The target is an Actinomycetes MoeA C-terminal domain-containing protein.

Target sequence: MSIVSFLADAAVTGKVADLGLGSRPEKVRGVLGPEGCADRKKKSLRLDYGLVEFAFYDGLCEGIFIQVHRLLNGPDEVVPDAFRLSFPGISRTVSFDAVRSDIEGRGGYYLEGLRAQTGYRHYRIAGSAVVLIVNDEPARDAEQLAAGDLWSIQISAAG

Starting binder: RFLFEFDIDFDAIKSDLEEFAREFGVPVSELERLVKSRVSSSSTPLSNEEVLEWLEGFLDGFAK

Predicted structure:
């Protein structure tokens, strides 16, 4: 499985490694092991595994963020061990056009543009709350994403 | 209810980012990218202090 097909699958299913909205922190930790860092407040918790973050409210996952941009300069540990069997090669960047083609090639899914923010394009899978964020600034050096590189995929409850 | 839009005054936190860059061996441009992604995935606005606190924890967990 390529990283492109992994990301497309996560976008259309709303799940990463069978972890979806409504998952509890203990299930996430059971699948992925200890988090790299956590941010806890009164009713909210955020578990960060590098490539993927999970946001919980009152013990239930309400957001999953695939932070694709972290692959560019991140250490190998940015990709959790649980995902390495899914894509044994690790790309430093991922083309939005490649992921879009995969998603739309599955039938029944299409991306619609959302209001852009300077430097970024946003897309939603129509009829869902899944958002793909795409870098839209030219790279100034090798330590920056290029225009058209996928920035993140955000999976959240419909709001 | 996650924020997709952000307006970050990087000049206001520039010296803190430069200190993290020296301490953790990470380019300032990557730190700016991490800040943008954290703010854009937050359900509430974050103060500069909250962002910097998060960033330090992230670097402690993942940076060399």
């Amino acid at each position: 499985m390529s990283i492109v097909s992994f990301l497309a699958d996560a976008a259309v299913t709303g799940k990463v490694a069978d972890l979806g909205l409504g998952s509890r922190p203990e299930k996430v930790r059971g699948v992925l092991g200890p988090e790299g860092c956590a941010d806890r407040k009164k009713k909210s918790l955020r578990l960060d595994y590098g490539l993927v973050e999970f946001a919980f409210y009152d013990g239930l996952c309400e957001g999953i963020f695939i932070q694709v941009h972290r692959l560019l300069n991140g250490p190998d540990e940015v990709v959790p061990d649980a995902f390495r069997l899914s894509f044994p090669g690790i790309s430093r960047t991922v083309s939005f056009d490649a992921v879009r083609s995969d998603i739309e090639g599955r039938g029944g899914y299409y991306l619609e543009g959302l209001r852009a923010q300077t430097g970024y394009r946003h897309y939603r899978i129509a009829g869902s709350a899944v958002v793909l964020i795409v870098n839209d600034e030219p790279a100034r050096d090798a330590e920056q994403l290029a225009a058209g590189d996928l920035w993140s995929i955000q999976i959240s409850a419909a709001g | 209810r996650f924020l997709f839009e952000f307006d970050i005054d990087f000049d206001a936190i520039k010296s803190d980012l430069e200190e993290f860059a020296r301490e953790f061996g990470v380019p300032v441009s990557e730190l700016e990218r991490l800040v943008k992604s954290r703010v854009s995935s937050s359900s509430t606005p974050l103060s500069n202090e909250e962002v910097l606190e998060w960033l330090e924890g992230f670097l402690d967990g993942f940076a060399k």

All structures and binding effects here are computed predictions, plausible but not measured.

## Mutant 1

Problem: In binder helix 3, F58 rests against target C37, D48 and R70. What does F58->W do?

Solution: It is expected to enhance affinity and joins the working design. W58 touches target R70 and V78 and hydrogen-bonds to D48. Its ring NH, which phenylalanine lacks, probably explains the gain.

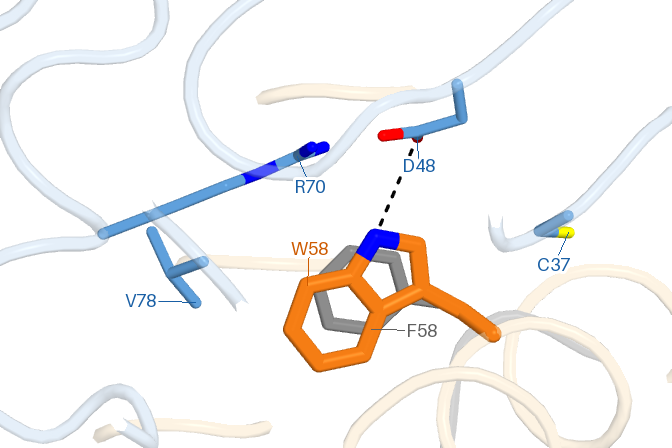
F58->W with target C37, D48, R70 and V78 (old side chain gray, new orange, target blue). These views use one predicted model apiece and draw its polar contacts as dashes; a bond that most other predictions lack is treated as absent in the text.

## Mutant 2

Problem: Binder S41, in helix 2, hydrogen-bonds to target R46 and touches F65; binder W58 bonds to target D48. What follows from S41->I with W58->M?

Solution: Computed binding goes down sharply, and no reliable pose emerges. Both mutations remove side-chain hydrogen bonds, so either could be responsible.

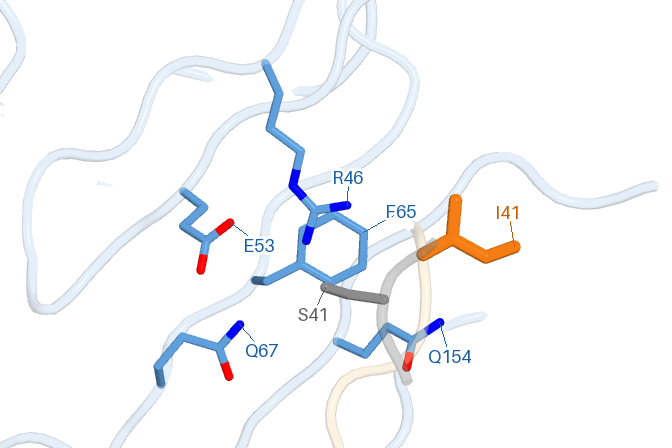
S41->I with target R46, F65 and Q67.

## Mutant 3

Problem: K36, in binder helix 2, hydrogen-bonds to target Y120 and leans on W151. How does K36->H fare?

Solution: The predicted effect is strongly negative, leaving the binder's placement uncertain. Histidine may lack the reach or positive charge that suits this aromatic patch.

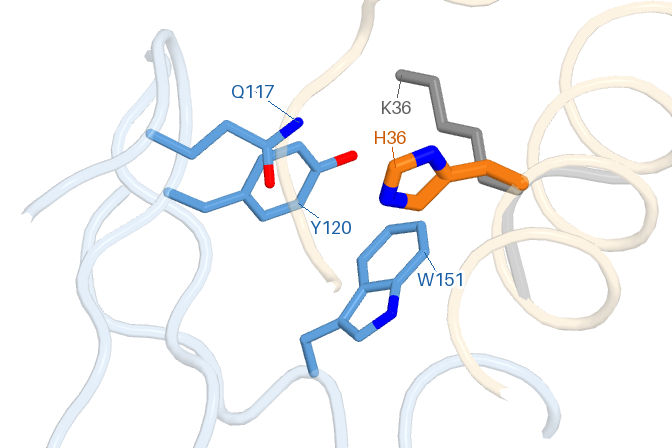
K36->H overlaid on the earlier pose, with target Y120 and W151.

## Mutant 4

Problem: In binder helix 2, R33 touches target H69, L145 and W151 and bonds to the E143 backbone; binder S37 contacts target H69 and R70. What about R33->N with S37->G?

Solution: The modelled interface improves, and both mutations are kept. N33 still touches target H69, while the G37 backbone hydrogen-bonds to target Q67. Glycine may let the helix sit closer, though neither mutation is tested alone.

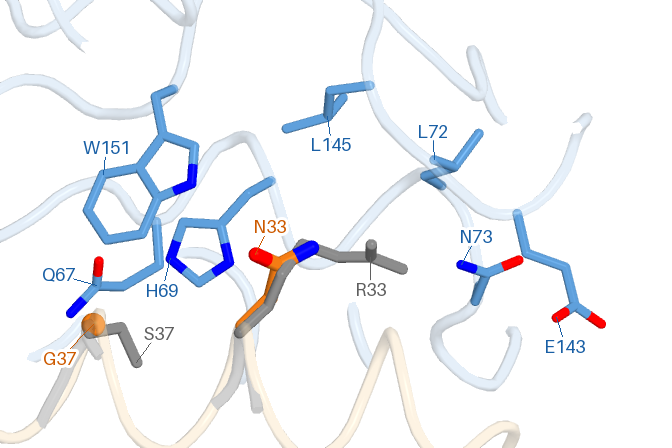
R33->N and S37->G with target Q67, H69, E143 and W151.

## Mutant 5

Problem: S40, in binder helix 2, only grazes target W151 and Q154. What does S40->Q do?

Solution: It is predicted to destabilize the complex severely, with no dependable pose. The contacts do not explain why.

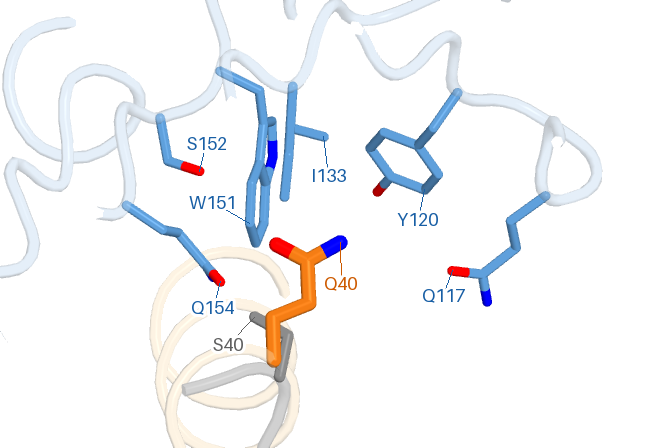
S40->Q overlaid on the earlier pose, with target Y120, W151 and Q154.

## Mutant 6

Problem: Binder K36 contacts target Y120 and W151, while G61, in binder helix 3, skims target G36. What comes of K36->R with G61->K?

Solution: Computed binding holds steady, and neither is kept. R36 preserves both contacts, and K61 rests on target G36. Arginine, long and positive, plausibly stands in for lysine.

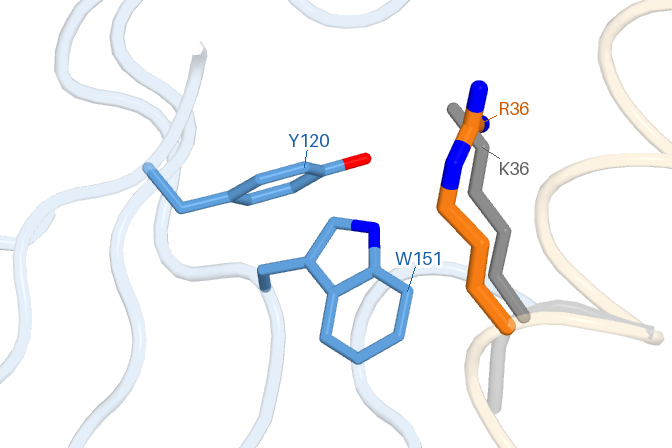
K36->R with target Y120 and W151.

## Mutant 7

Problem: R1, at the binder's N-terminus, brushes target A157. How does R1->D fare?

Solution: The predicted effect is neutral, so R1 stays. D1 finds no lasting target contact, which suggests that charge matters little here.

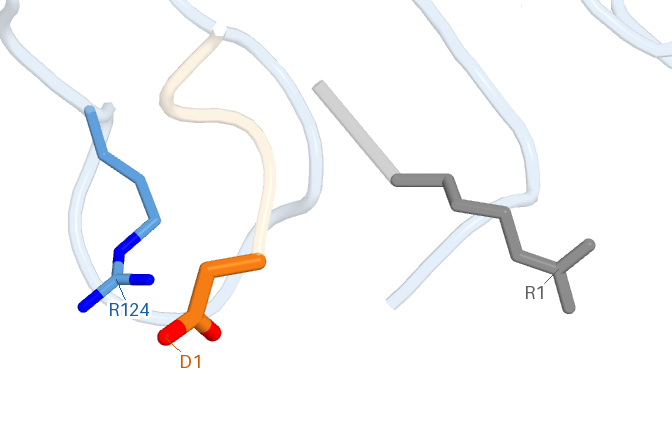
R1->D with target R124, the old binder overlaid on the new pose.

## Mutant 8

Problem: Binder S40 grazes target W151 and Q154, and G57, in binder helix 3, hardly reaches target C37. What follows from S40->Q with G57->R?

Solution: The pair is predicted to stabilize the complex and enters the working design. Q40 hydrogen-bonds to target Y120 and W151 and, through its backbone, Q154. R57 forms a salt bridge with target D39. Since S40->Q alone fares badly, this bridge may secure a pose in which glutamine fits.

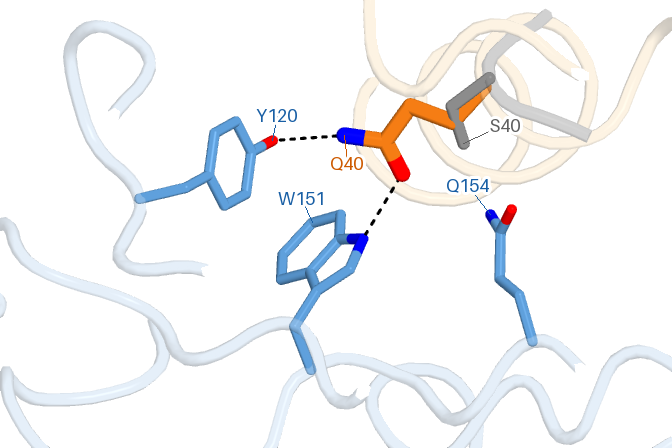
S40->Q with target Y120, W151 and Q154.

## Mutant 9

Problem: In binder helix 3, E50 pairs with target K41, and F62 lies against target G36, D48, Y49, G50 and E77. What about E50->Q with F62->D?

Solution: The modelled interface deteriorates badly, and no pose is trustworthy. Losing the salt bridge could hurt, as could replacing a ring with a negative charge near target D48 and E77.

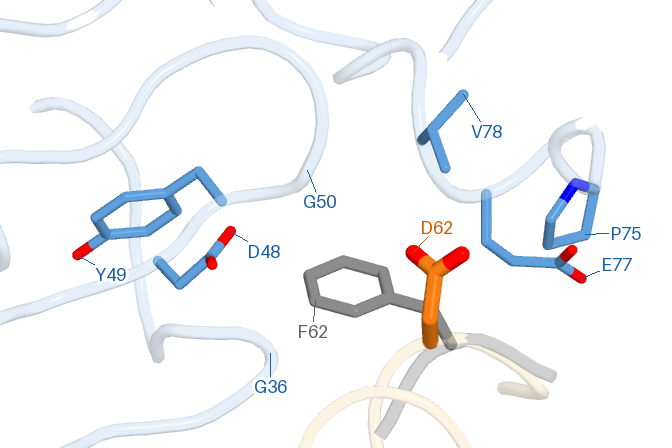
F62->D overlaid on the earlier pose, with target D48, Y49 and E77.

## Mutant 10

Problem: Binder G37 bonds to target Q67; binder W58 contacts target C37, D48, R70 and V78. What do G37->Y and W58->M do together?

Solution: They are expected to reduce affinity greatly, and the binder finds no convincing placement. Tyrosine may crowd the helix, while methionine cannot donate the bond to target D48; their effects cannot be separated.

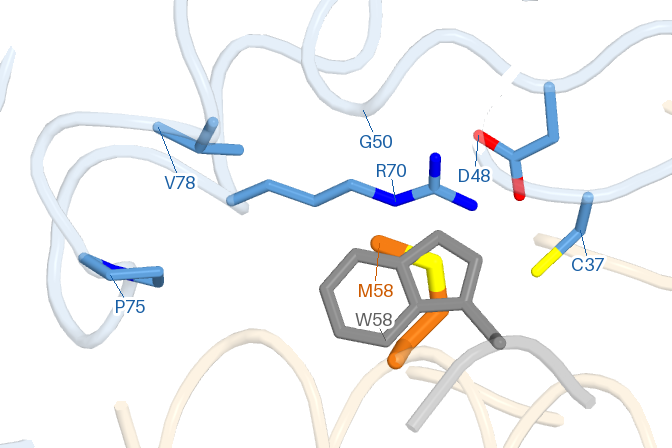
W58->M with target C37, D48, R70 and V78.

## Mutant 11

Problem: In binder helix 2, E30 touches target N73, and Q40 bonds to target Y120, W151 and Q154. What comes of E30->Y with Q40->G?

Solution: Computed binding barely moves, and neither is adopted. Y30 bonds to the target R70 backbone and spreads across L72 to P75, while G40 only skims target Q154. A gain at one site may offset a loss at the other.

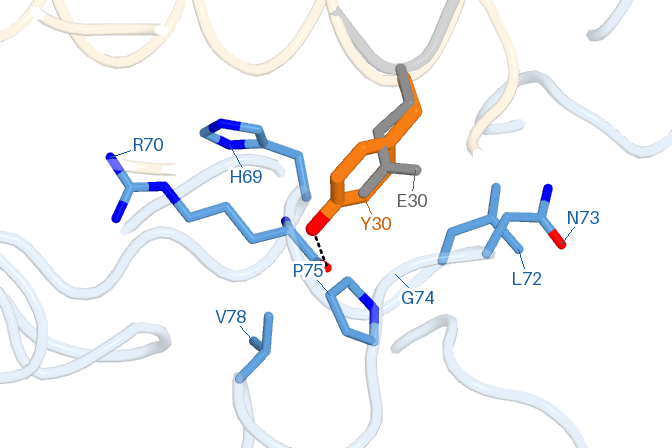
E30->Y with target R70, L72, N73, G74 and P75.

## Mutant 12

Problem: P27, in a binder loop, touches target E143, and binder G37 bonds to target Q67. How does P27->R with G37->Q fare?

Solution: The predicted effect is heavily negative. R27 gains salt bridges to target D141 and E143, and Q37 contacts target Q67, H69 and W151. However, binder Q40 and S41 lose hydrogen bonds, perhaps because bulk at position 37 displaces the helix.

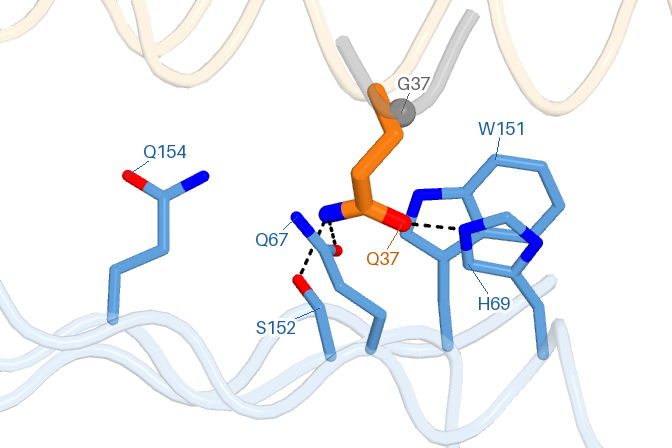
G37->Q with target Q67, H69 and W151.

## Mutant 13

Problem: R38, in binder helix 2, forms a salt bridge with target D39 beside the like-charged R46; binder Q40 bonds to target Y120, W151 and Q154. What about R38->Q with Q40->R?

Solution: Computed binding goes down steeply, without a credible pose. Any relief from repulsion seems outweighed by the lost bridge, a poor fit for R40, or both.

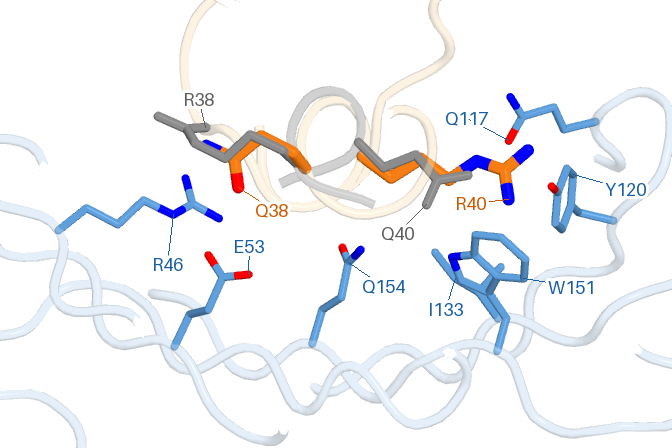
R38->Q and Q40->R with target R46, Y120, W151 and Q154.

## Mutant 14

Problem: Binder S41 contacts target R46, F65 and Q67, and binder F62 covers the patch around target Y49. What follows from S41->W with F62->A?

Solution: The modelled interface deteriorates greatly. W41 reaches target I133, S152 and Q154 but lacks serine's side-chain bond to R46, and A62 has no steady partner. Either bulk at 41 or the vacated patch could be the cause.

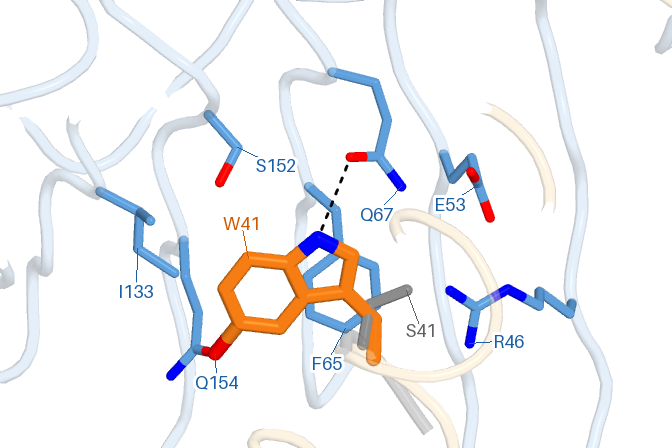
S41->W with target R46, F65, I133 and Q154.

## Mutant 15

Problem: Binder G37 meets target Q67 through its backbone. What does G37->Q do alone?

Solution: It is expected to reduce affinity sharply. Q37 hydrogen-bonds to target Q67 and W151, but binder Q40 loses its bonds to target Y120 and Q154 and its packing against W151. The added side chain apparently competes with its neighbour, which could also account for mutant 12.

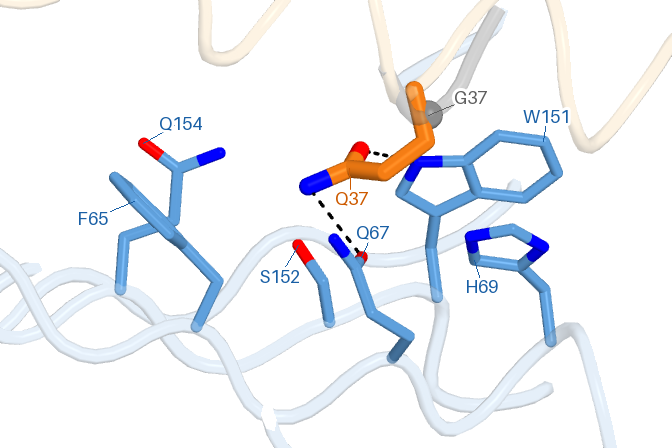
G37->Q with target Q67, H69, W151 and Q154.

## Mutant 16

Problem: Binder G61 makes only faint contact with target G36. How does G61->A fare?

Solution: Predicted affinity is about the same, so G61 remains. A61 settles against target G36 and C37, while binder F2 loses contacts elsewhere. With lysine also tolerated, position 61 seems permissive.

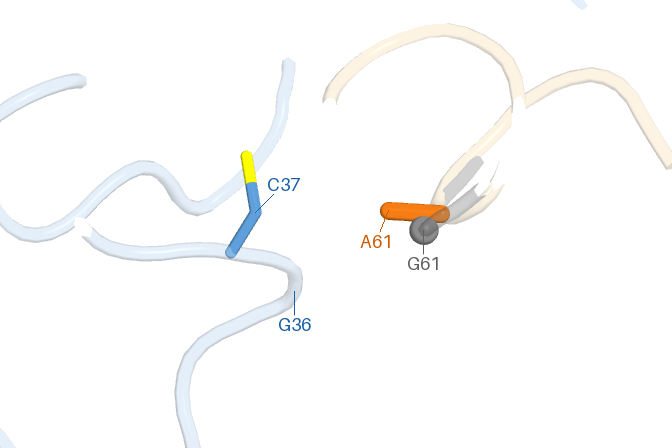
G61->A with target G36 and C37.

## Mutant 17

Problem: Binder S41 hydrogen-bonds to target R46 and Q67 and touches F65. What comes of S41->T?

Solution: The predicted effect is negligible, and serine stays. T41 retains the contacts with target R46 and F65, probably because it too is small and carries a hydroxyl.

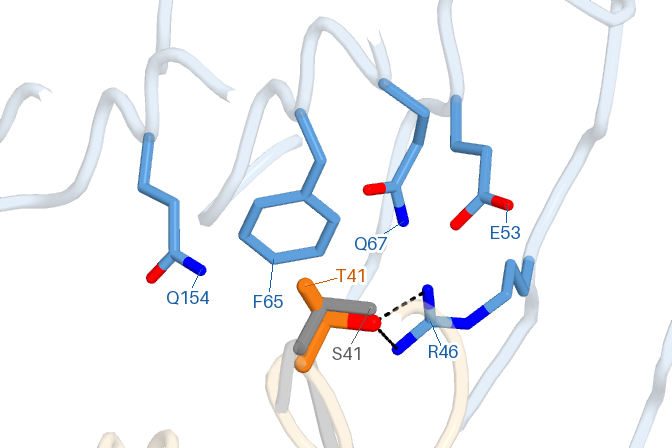
S41->T with target R46, F65 and Q67.

## Mutant 18

Problem: In binder helix 2, E30 touches target N73, and L34 leans on target R70. What do E30->Y and L34->E do together?

Solution: They are predicted to destabilize the complex and are dropped. Y30 touches target N73 and G74, and E34 forms a salt bridge with target R70, but binder S41, E50 and W58 lose contacts. Since mutant 11 tolerates Y30, replacing the nonpolar leucine is the likelier cause, though unproven.

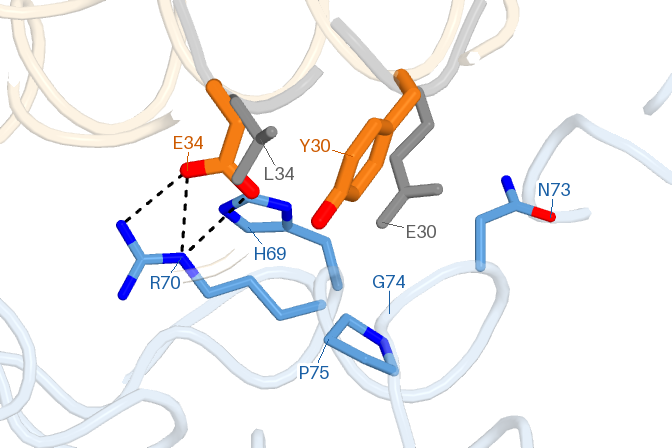
E30->Y and L34->E with target R70, N73 and G74.

## What the target wants

The best design is mutant 8, carrying R33->N, S37->G, S40->Q, G57->R and F58->W. Its computed binding is far above that of the starting binder.

Final binder: RFLFEFDIDFDAIKSDLEEFAREFGVPVSELENLVKGRVQSSSTPLSNEEVLEWLERWLDGFAK

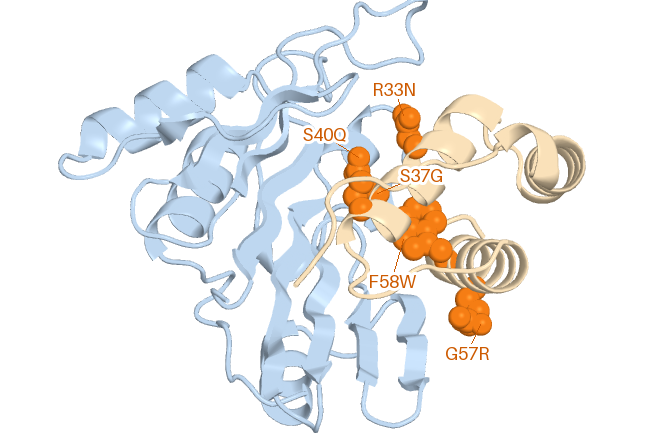
The final complex, target pale blue and binder pale orange, with mutated side chains as orange spheres.

On binder helix 2, the predictions favor glycine at 37 against target Q67, a small hydroxyl side chain at 41 for target R46, and a long positive one at 36 beside target W151. Glutamine at 40 bonds to target Y120 and W151, but is favored only alongside binder R57, which joins R38 in pairing with target D39.

On binder helix 3, they favor tryptophan at 58, combining packing with a hydrogen bond to target D48. Keeping the aromatic F62 and acidic E50, like the nonpolar L34 on helix 2, also looks prudent, though that evidence comes from paired mutations.

The clearest changes to avoid in the binder are glutamine at 37, histidine at 36 and Q40 without R57; large side chains at 41 are also suspect. Extra contacts seem to bring no predicted benefit when they cost established ones.